Mutating a helical minibinder against a Tudor domain-containing protein

A loop tyrosine, set between a glutamate and a proline, was the most distinctive residue of the binding site on the target, a Tudor domain-containing protein from Clupeocephala (possibly a single domain of it). The binder was an 80-residue minibinder that faced the site with two helices.

Target sequence: MSLSSTVASKAEGHHHHHHHHHHHHHQHVARSEDGRLFYDNKWYSRGQAICITRKEEYPISAIITAINHDEVWFKRLDGSKSKLYISQLQKGKYIINHS

Starting binder: MSKKKKKLLAKIRKIRRQSRDFKRNFKREKRKLLRIMAKNPPDSPEYKKAKKELDYFQKNYPYTIRWFERKLEEVEKKLQ

In silico complex, binder last:
């Protein structure tokens, strides 16, 4: 039950942002391009170290093993491999940073 | 014992189990990476990759342990 590594999220992000009274509550820019991930104005590539954060769980230190059009695969500190969906980054369910 | 106290105690047991499993799994991965480094020349891509992974994971290990410790303290305070 750790990361729930294969939790598939099929939720497609909806981008309708027609009114904002605050600058909170917006979706993150996240997309795959040529085997790289663009996320919150930073590029991520295979082999790079990242920290993955989510609510109420320990932060995951990981190394990216693959990026495809809708998934980011990574190796965790304990050697296990997991994935997250880019849509989960877009919705803010997971947060990635360079480590 | 109330239902709330039973849930908090179960949460503590879960966090302790996760911490113990994390430590064991990390030690296993560290040995695996060290074995790769021992089998490959230091200038090889296999050695360099294993060393980079090990250095990164070793650097971050204490922060993960500290997270488990803080989480346990938080839950234990809810028990009083």
């Amino acid at each position: 039950m750790s990361l729930s590594s294969t939790v598939a999220s099929k939720a497609e992000g909806h981008h309708h942002h027609h009114h904002h009274h605050h600058h909170h509550h917006h979706q993150h820019v996240a997309r795959s391009e040529d085997g790289r991930l663009f996320y919150d104005n930073k590029w991520y590539s295979r082999g790079q170290a990242i920290c993955i954060t989510r609510k109420e769980e320990y932060p995951i230190s990981a190394i990216i093993t693959a990026i495809n059009h809708d998934e980011v695969w990574f190796k965790r500190l304990d050697g296990s491999k997991s994935k997250l969906y880019i849509s989960q980054l877009q919705k803010g369910k997971y947060i990635i940073n360079h480590s | 014992m109330s239902k709330k106290k039973k849930k908090l105690l179960a949460k503590i047991r879960k966090i302790r189990r996760q911490s113990r499993d994390f430590k064991r799994n990390f030690k296993r991965e560290k040995r695996k990476l060290l074995r790769i480094m021992a089998k490959n020349p230091p200038d090889s891509p296999e050695y360099k990759k294993a060393k980079k992974e090990l250095d990164y994971f070793q650097k971050n290990y204490p922060y993960t342990i500290r997270w488990f410790e803080r989480k346990l303290e938080e839950v234990e305070k809810k028990l009083q």

All structures and binding effects described here were computed, not measured. At the start, binder helix 1 lay along target residues K75 and L77 to G79, while helix 2 crossed the strand carrying target I63 and reached the tyrosine, Y58. Each trial was made from the best design so far, called the parent.

Trial 1. T64V replaced a helix 2 threonine that rested against target Y58. Its predicted effect on binding was detrimental, and the parent was kept. The variant could not be placed reliably on the target. Valine is about the size of threonine but lacks its hydroxyl, though no contact explained why that should matter here.

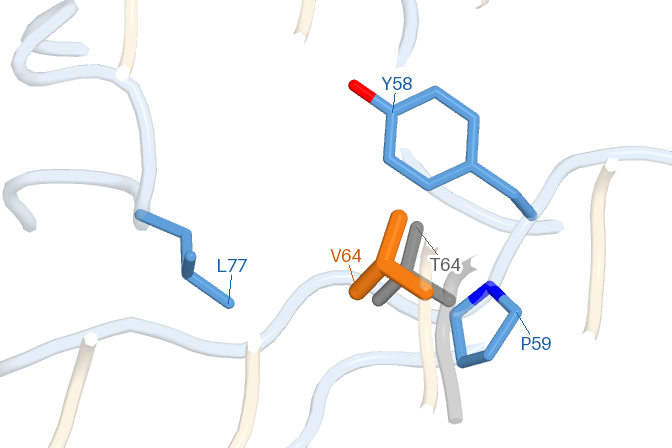
T64V near target Y58, P59 and L77, with the old side chain in gray, the new one in orange and target residues in blue. These views use one predicted model apiece and draw its polar contacts as dashes; the text goes by what most predictions agree on, which may be fewer bonds.

Trial 2. F22V shortened a helix 1 side chain that lay on target L77. The variant was predicted to be the stronger binder and became the parent. V22 touched target Y58 instead, and binder Y61 came into contact with L77. Removing the ring probably let both helices settle around these hydrophobic side chains.

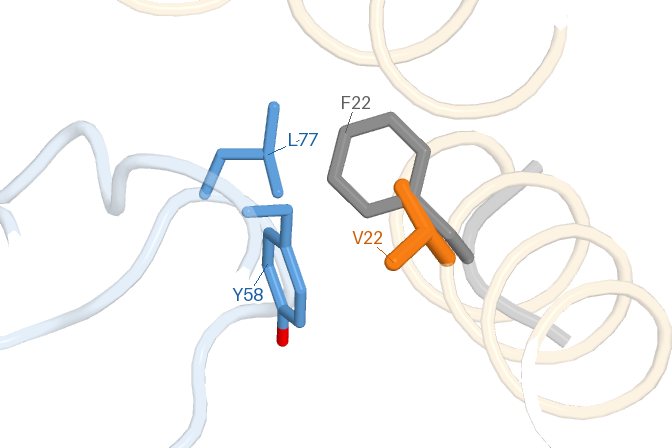
F22V with target Y58 and L77.

Trial 3. N60G removed a helix 2 side chain that leaned on target S61. It yielded a tighter modelled binder and was carried forward. G60 only grazed S61, but binder F57 gained contact with target S61 and K75, and binder T64 hydrogen-bonded to the backbone of target P59. Binder Y56 lost its hydrogen bond to the target I50 backbone and its packing against S61 and A62. Glycine may have allowed a closer approach that outweighed those losses.

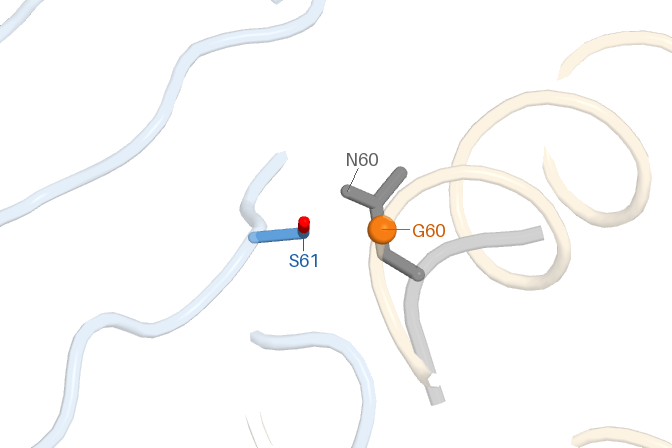
N60G beside target S61.

Trial 4. F68H exchanged a helix 2 ring that sat against target Y58. The computed effect was strongly detrimental, and the parent stood. H68 made no lasting target contact, binder Q18 and V22 both lost Y58, and the T64 hydrogen bond disappeared. Histidine was probably too polar to hold together the cluster around the tyrosine.

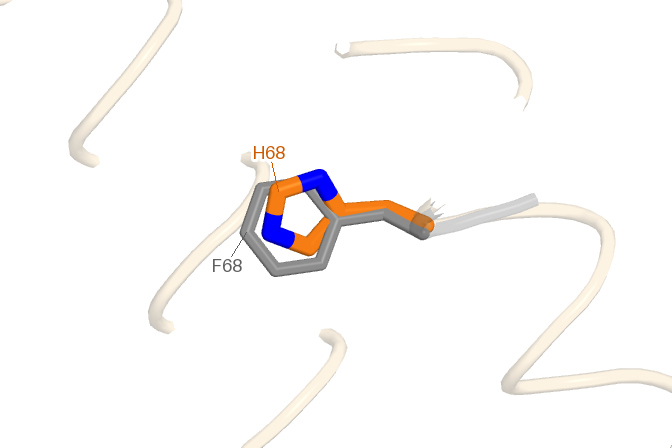
F68H, with the parent laid onto the variant's pose.

Trial 5. Q18D/F26E/Y61R put charges in place of Q18, which touched target Y58 from helix 1, and of F26 and Y61, which met target L77 from the two helices. The variant was predicted to be a far weaker binder and was dropped. No dependable binding arrangement emerged. Surrounding a leucine with charges was a plausible cause, although the mutations were not tested separately.

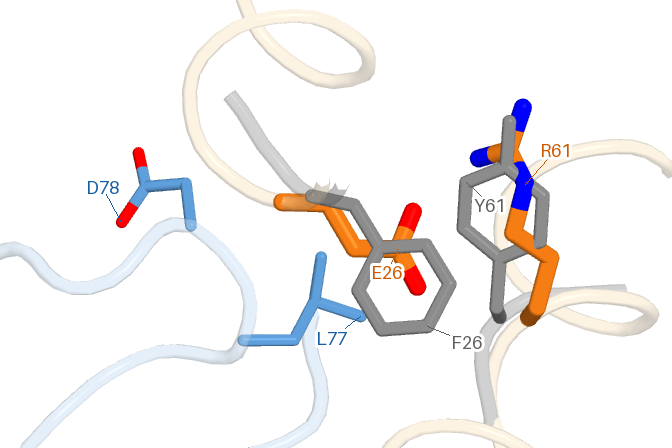
F26E/Y61R near target L77 and D78, with the variant laid onto the parent's pose.

Trial 6. V22L/N25D/Y61M changed residues that contacted target Y58, D78 and L77, respectively. The set yielded a looser predicted binder and was not kept. L22 reached both Y58 and L77, and M61 still touched L77, but D25 on helix 1 placed a negative charge beside target D78. Repulsion may have contributed, as may the added bulk at position 22 or the lost ring at 61.

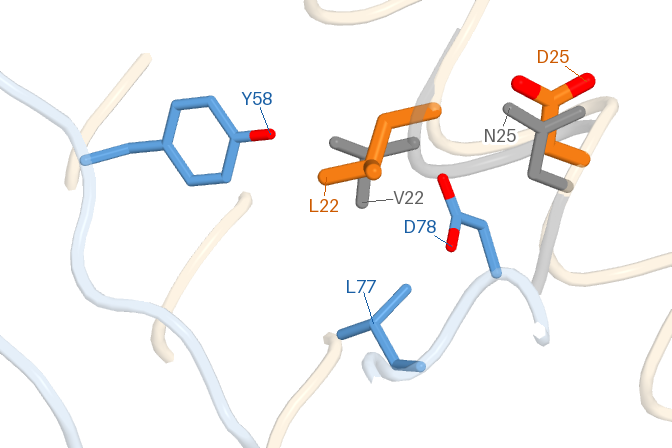
V22L/N25D with target Y58, L77 and D78.

Trial 7. F26I put a branched aliphatic side chain where a helix 1 ring had covered target L77. The modelled effect was unfavorable, so F26 stayed. I26 touched both L77 and D78, yet binder Y61 lost L77, F57 lost target K75 and T64 lost its hydrogen bond, while Y56 regained the contacts shed in trial 3. A flat ring at position 26 seemed to help seat helix 2 as well.

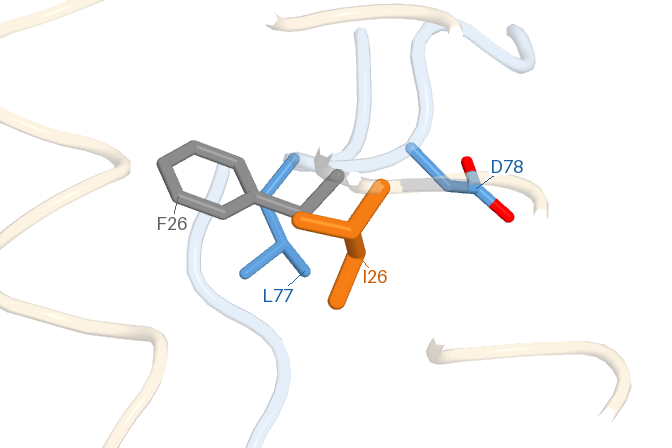
F26I with target L77 and D78.

Trial 8. Q18E/V22T/E29M/F57I altered Q18 and V22, both against target Y58; E29, which formed a salt bridge with target K75; and F57, which spanned target S61 to I63 and K75 to L77. The variant was computed to be much weaker than the parent and was discarded. Its position on the target was uncertain. Losing the broad F57 contact was a likely factor, but its share could not be isolated.

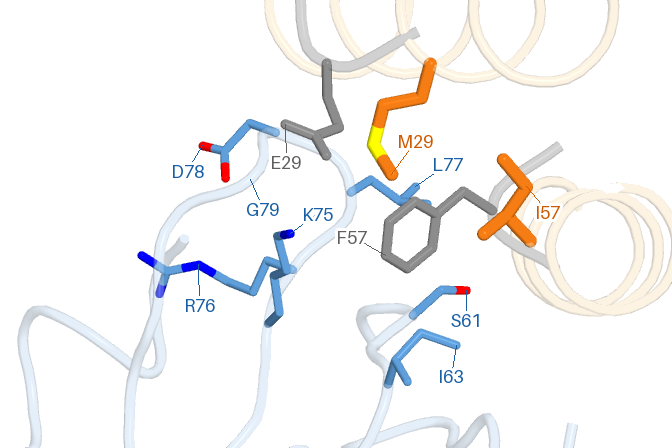
F57I/E29M with target S61, I63, K75, R76, L77, D78 and G79.

Trial 9. N25H enlarged the helix 1 residue that touched target D78. It gave a looser binder in the prediction, and the parent was retained. H25 still lay against D78, so the contacts did not explain the result. The position may have had little room for a ring.

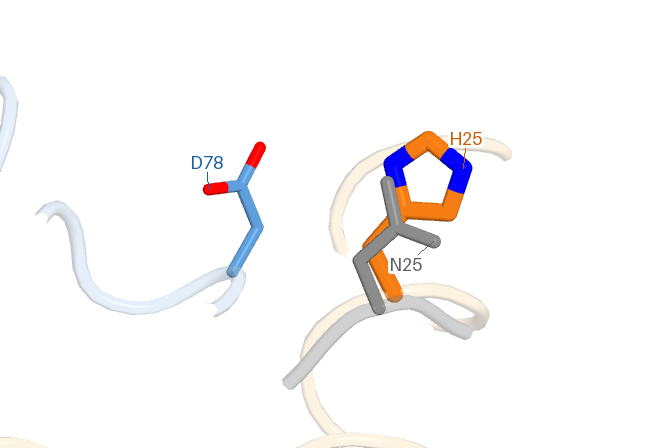
N25H beside target D78.

Trial 10. K6R/K11L/N25G/Y56V changed two helix 1 lysines without lasting target contacts, N25 beside target D78, and Y56, which lay on target A49 and I63 from helix 2. The predicted effect was favorable, and all four mutations entered the parent. R6 and L11 stayed off the interface, G25 only brushed target L77 and D78, and V56 kept A49 and I63. Less bulk at positions 25 and 56 may have eased the fit, though no single mutation could be credited.

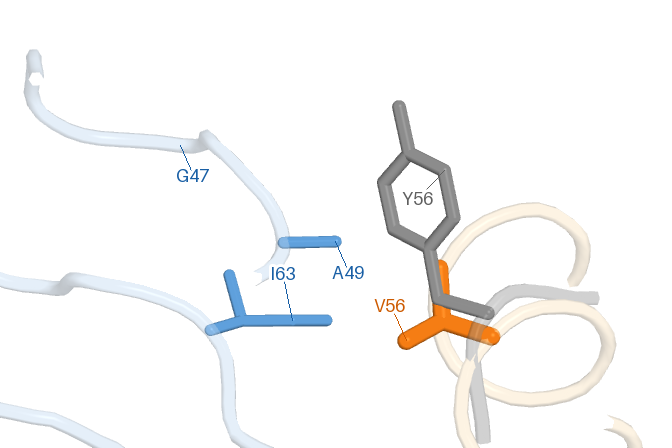
Y56V with target G47, A49 and I63.

Trial 11. F26H/R28K/E53D replaced the ring on target L77, a helix 1 arginine that skimmed target D78, and a helix 2 glutamate that touched target I63 and paired with K75. The variant was predicted to be neither stronger nor weaker, and the parent remained. H26 kept L77 and hydrogen-bonded to its backbone, K28 had no steady contact, and D53 preserved both interactions. The new hydrogen bond may have been offset by lower hydrophobicity, or by binder K49 coming near the like charge of K75.

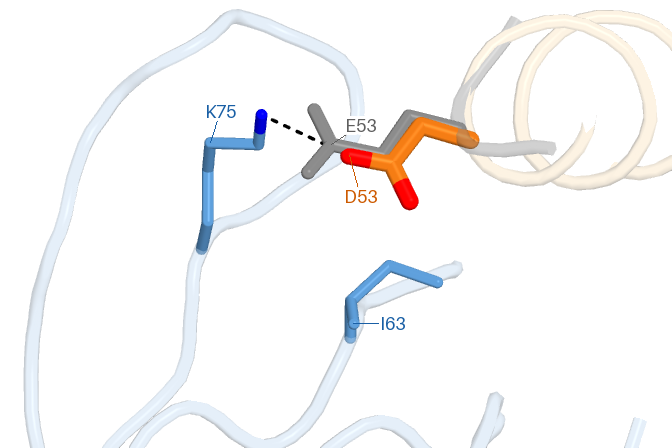
E53D with target I63 and K75.

Trial 12. E29R/K52Y/T64V reversed the charge of helix 1 residue E29, which paired with target K75 and touched D78 and G79. On helix 2 it replaced K52, hydrogen-bonded to the target G47 backbone, and T64, which touched target Y58 and bonded to the P59 backbone. The set yielded a tighter predicted binder, which became the parent. R29 kept D78 and G79 despite the nearby positive K75, Y52 kept the G47 bond and added target I63, V64 rested on P59, and binder E53 now also packed against K75. Added packing may have outweighed the lost polar bonds. T64V alone had been unfavorable in trial 1, so either its surroundings now suited it or its companions compensated.

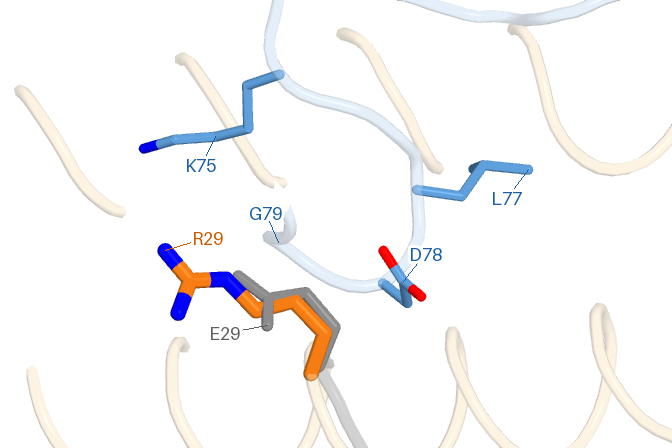
E29R near target K75, L77, D78 and G79, with the parent laid onto the variant's pose.

Trial 13. I65V trimmed a helix 2 residue with no steady target contact. The computed effect on binding was neutral, and the mutation was not adopted. V65 also stayed clear of the target, which probably explained the indifference.

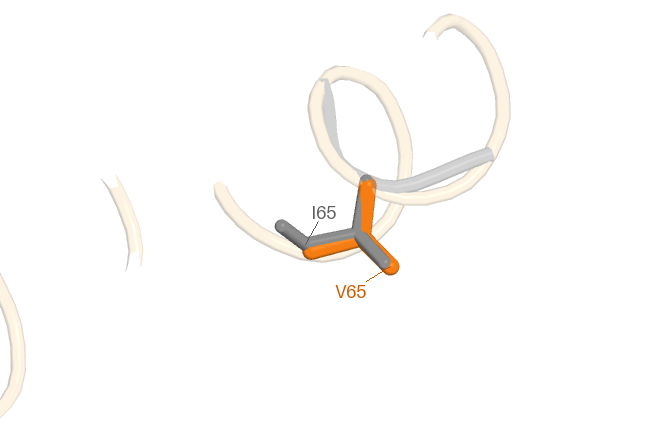
I65V on the binder.

Trial 14. D21T/V56L/W67Q/F68L changed D21, hydrogen-bonded from helix 1 to the target M1 backbone; V56, on target A49 and I63; W67, across target E56 to P59; and F68, on Y58. The variant was modelled as by far the weaker binder and was set aside. It had no trustworthy placement on the target. Stripping both aromatic rings from the Y58 loop was a likely cause, although the other mutations could have contributed.

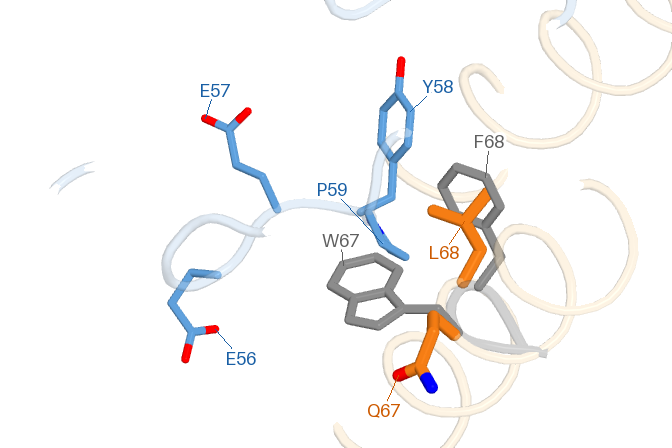
W67Q/F68L near target E56, E57, Y58 and P59, with the variant laid onto the parent's pose.

Trial 15. F68M swapped the ring against target Y58 for a flexible nonpolar chain. It yielded a binder predicted to be equivalent to the parent, which was kept. M68 held on to Y58, and binder V64 now touched it too. Set beside trial 4, this suggested that hydrophobicity mattered more here than aromaticity.

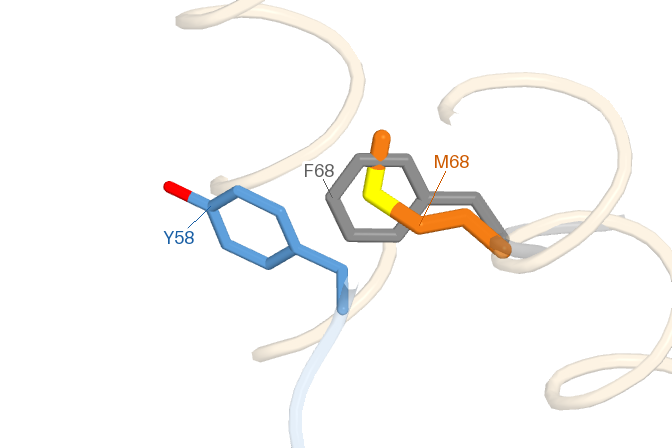
F68M beside target Y58.

Trial 16. R29Y replaced the arginine that lay on target D78 and G79, close to K75. The predicted effect was neutral, and R29 stayed. Y29 hydrogen-bonded to K75 and touched K75, L77, D78 and G79. Binder K49 came near K75, however, so one repulsion may have been traded for another.

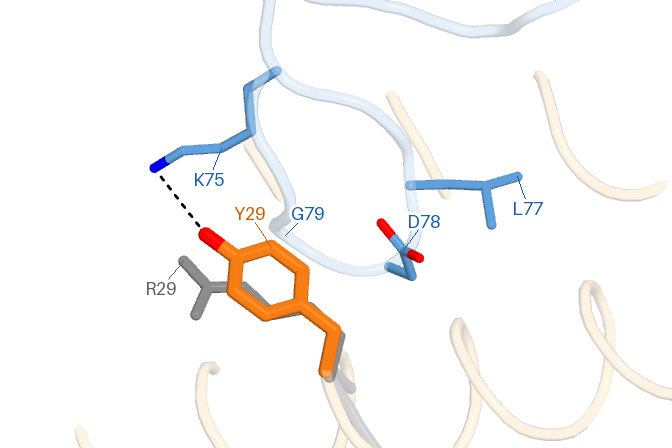
R29Y with target K75, L77, D78 and G79.

Trial 17. L9R put a charge at a helix 1 position with no lasting target contact. The variant was expected to bind about as well as the parent and was not taken up. R9 likewise found no partner on the target, probably because it lay outside the interface.

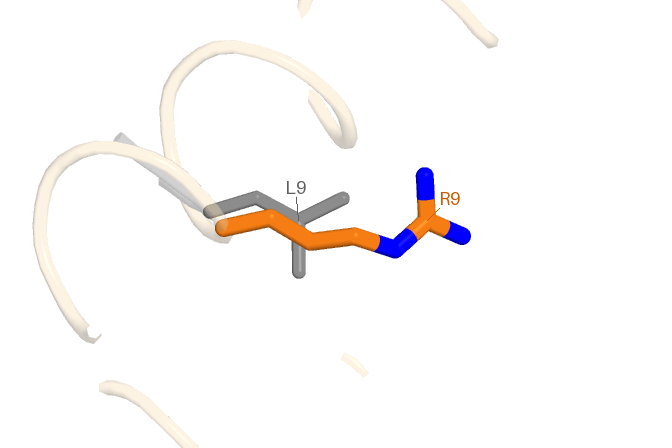
L9R on the binder.

The best design was the one from trial 12, carrying K6R/K11L/F22V/N25G/E29R/K52Y/Y56V/N60G/T64V. It was predicted to bind far better than the starting design, and its interface was modelled with confidence.

Final binder: MSKKKRKLLALIRKIRRQSRDVKRGFKRRKRKLLRIMAKNPPDSPEYKKAKYELDVFQKGYPYVIRWFERKLEEVEKKLQ

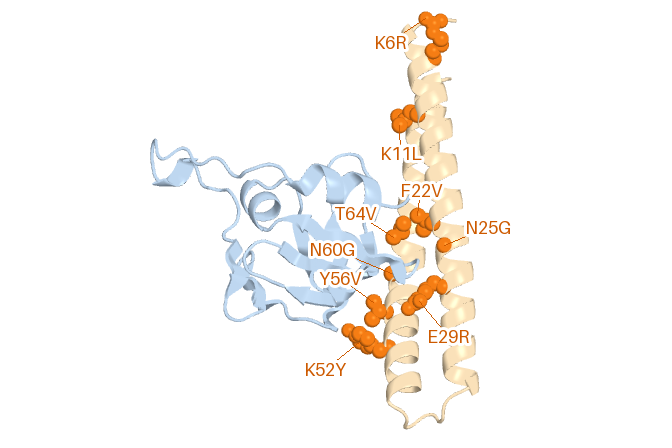
The final complex, with the target in pale blue, the binder in pale orange and side chains that differ from the start as orange spheres.

Overall, the predictions favored nonpolar cover for target Y58, L77 and I63. Around Y58 and its loop, that meant binder W67, valine rather than phenylalanine at 22, and phenylalanine or methionine at 68, with Q18 alongside. Binder Y63 and V64 covered target P59, and binder K71 paired with target E56. On L77, the favored designs kept rings at 26 and 61, while F57 bridged to the I63 strand. Binder Y52, V56 and an acid at 53, paired with target K75, completed that patch. The case for F57, Y61 and W67 rested on contacts and combined mutations only.

The predictions also favored little bulk at certain contact points: glycine at 60 and, within a combined change, glycine at 25 and valine at 56. Position 29 accepted arginine or tyrosine and did not appear to need a salt bridge. They disfavored histidine at 68 or 25, isoleucine at 26, and combinations that put charges around target L77, set an acid at 25 beside target D78, or removed the ring at 57 or 67.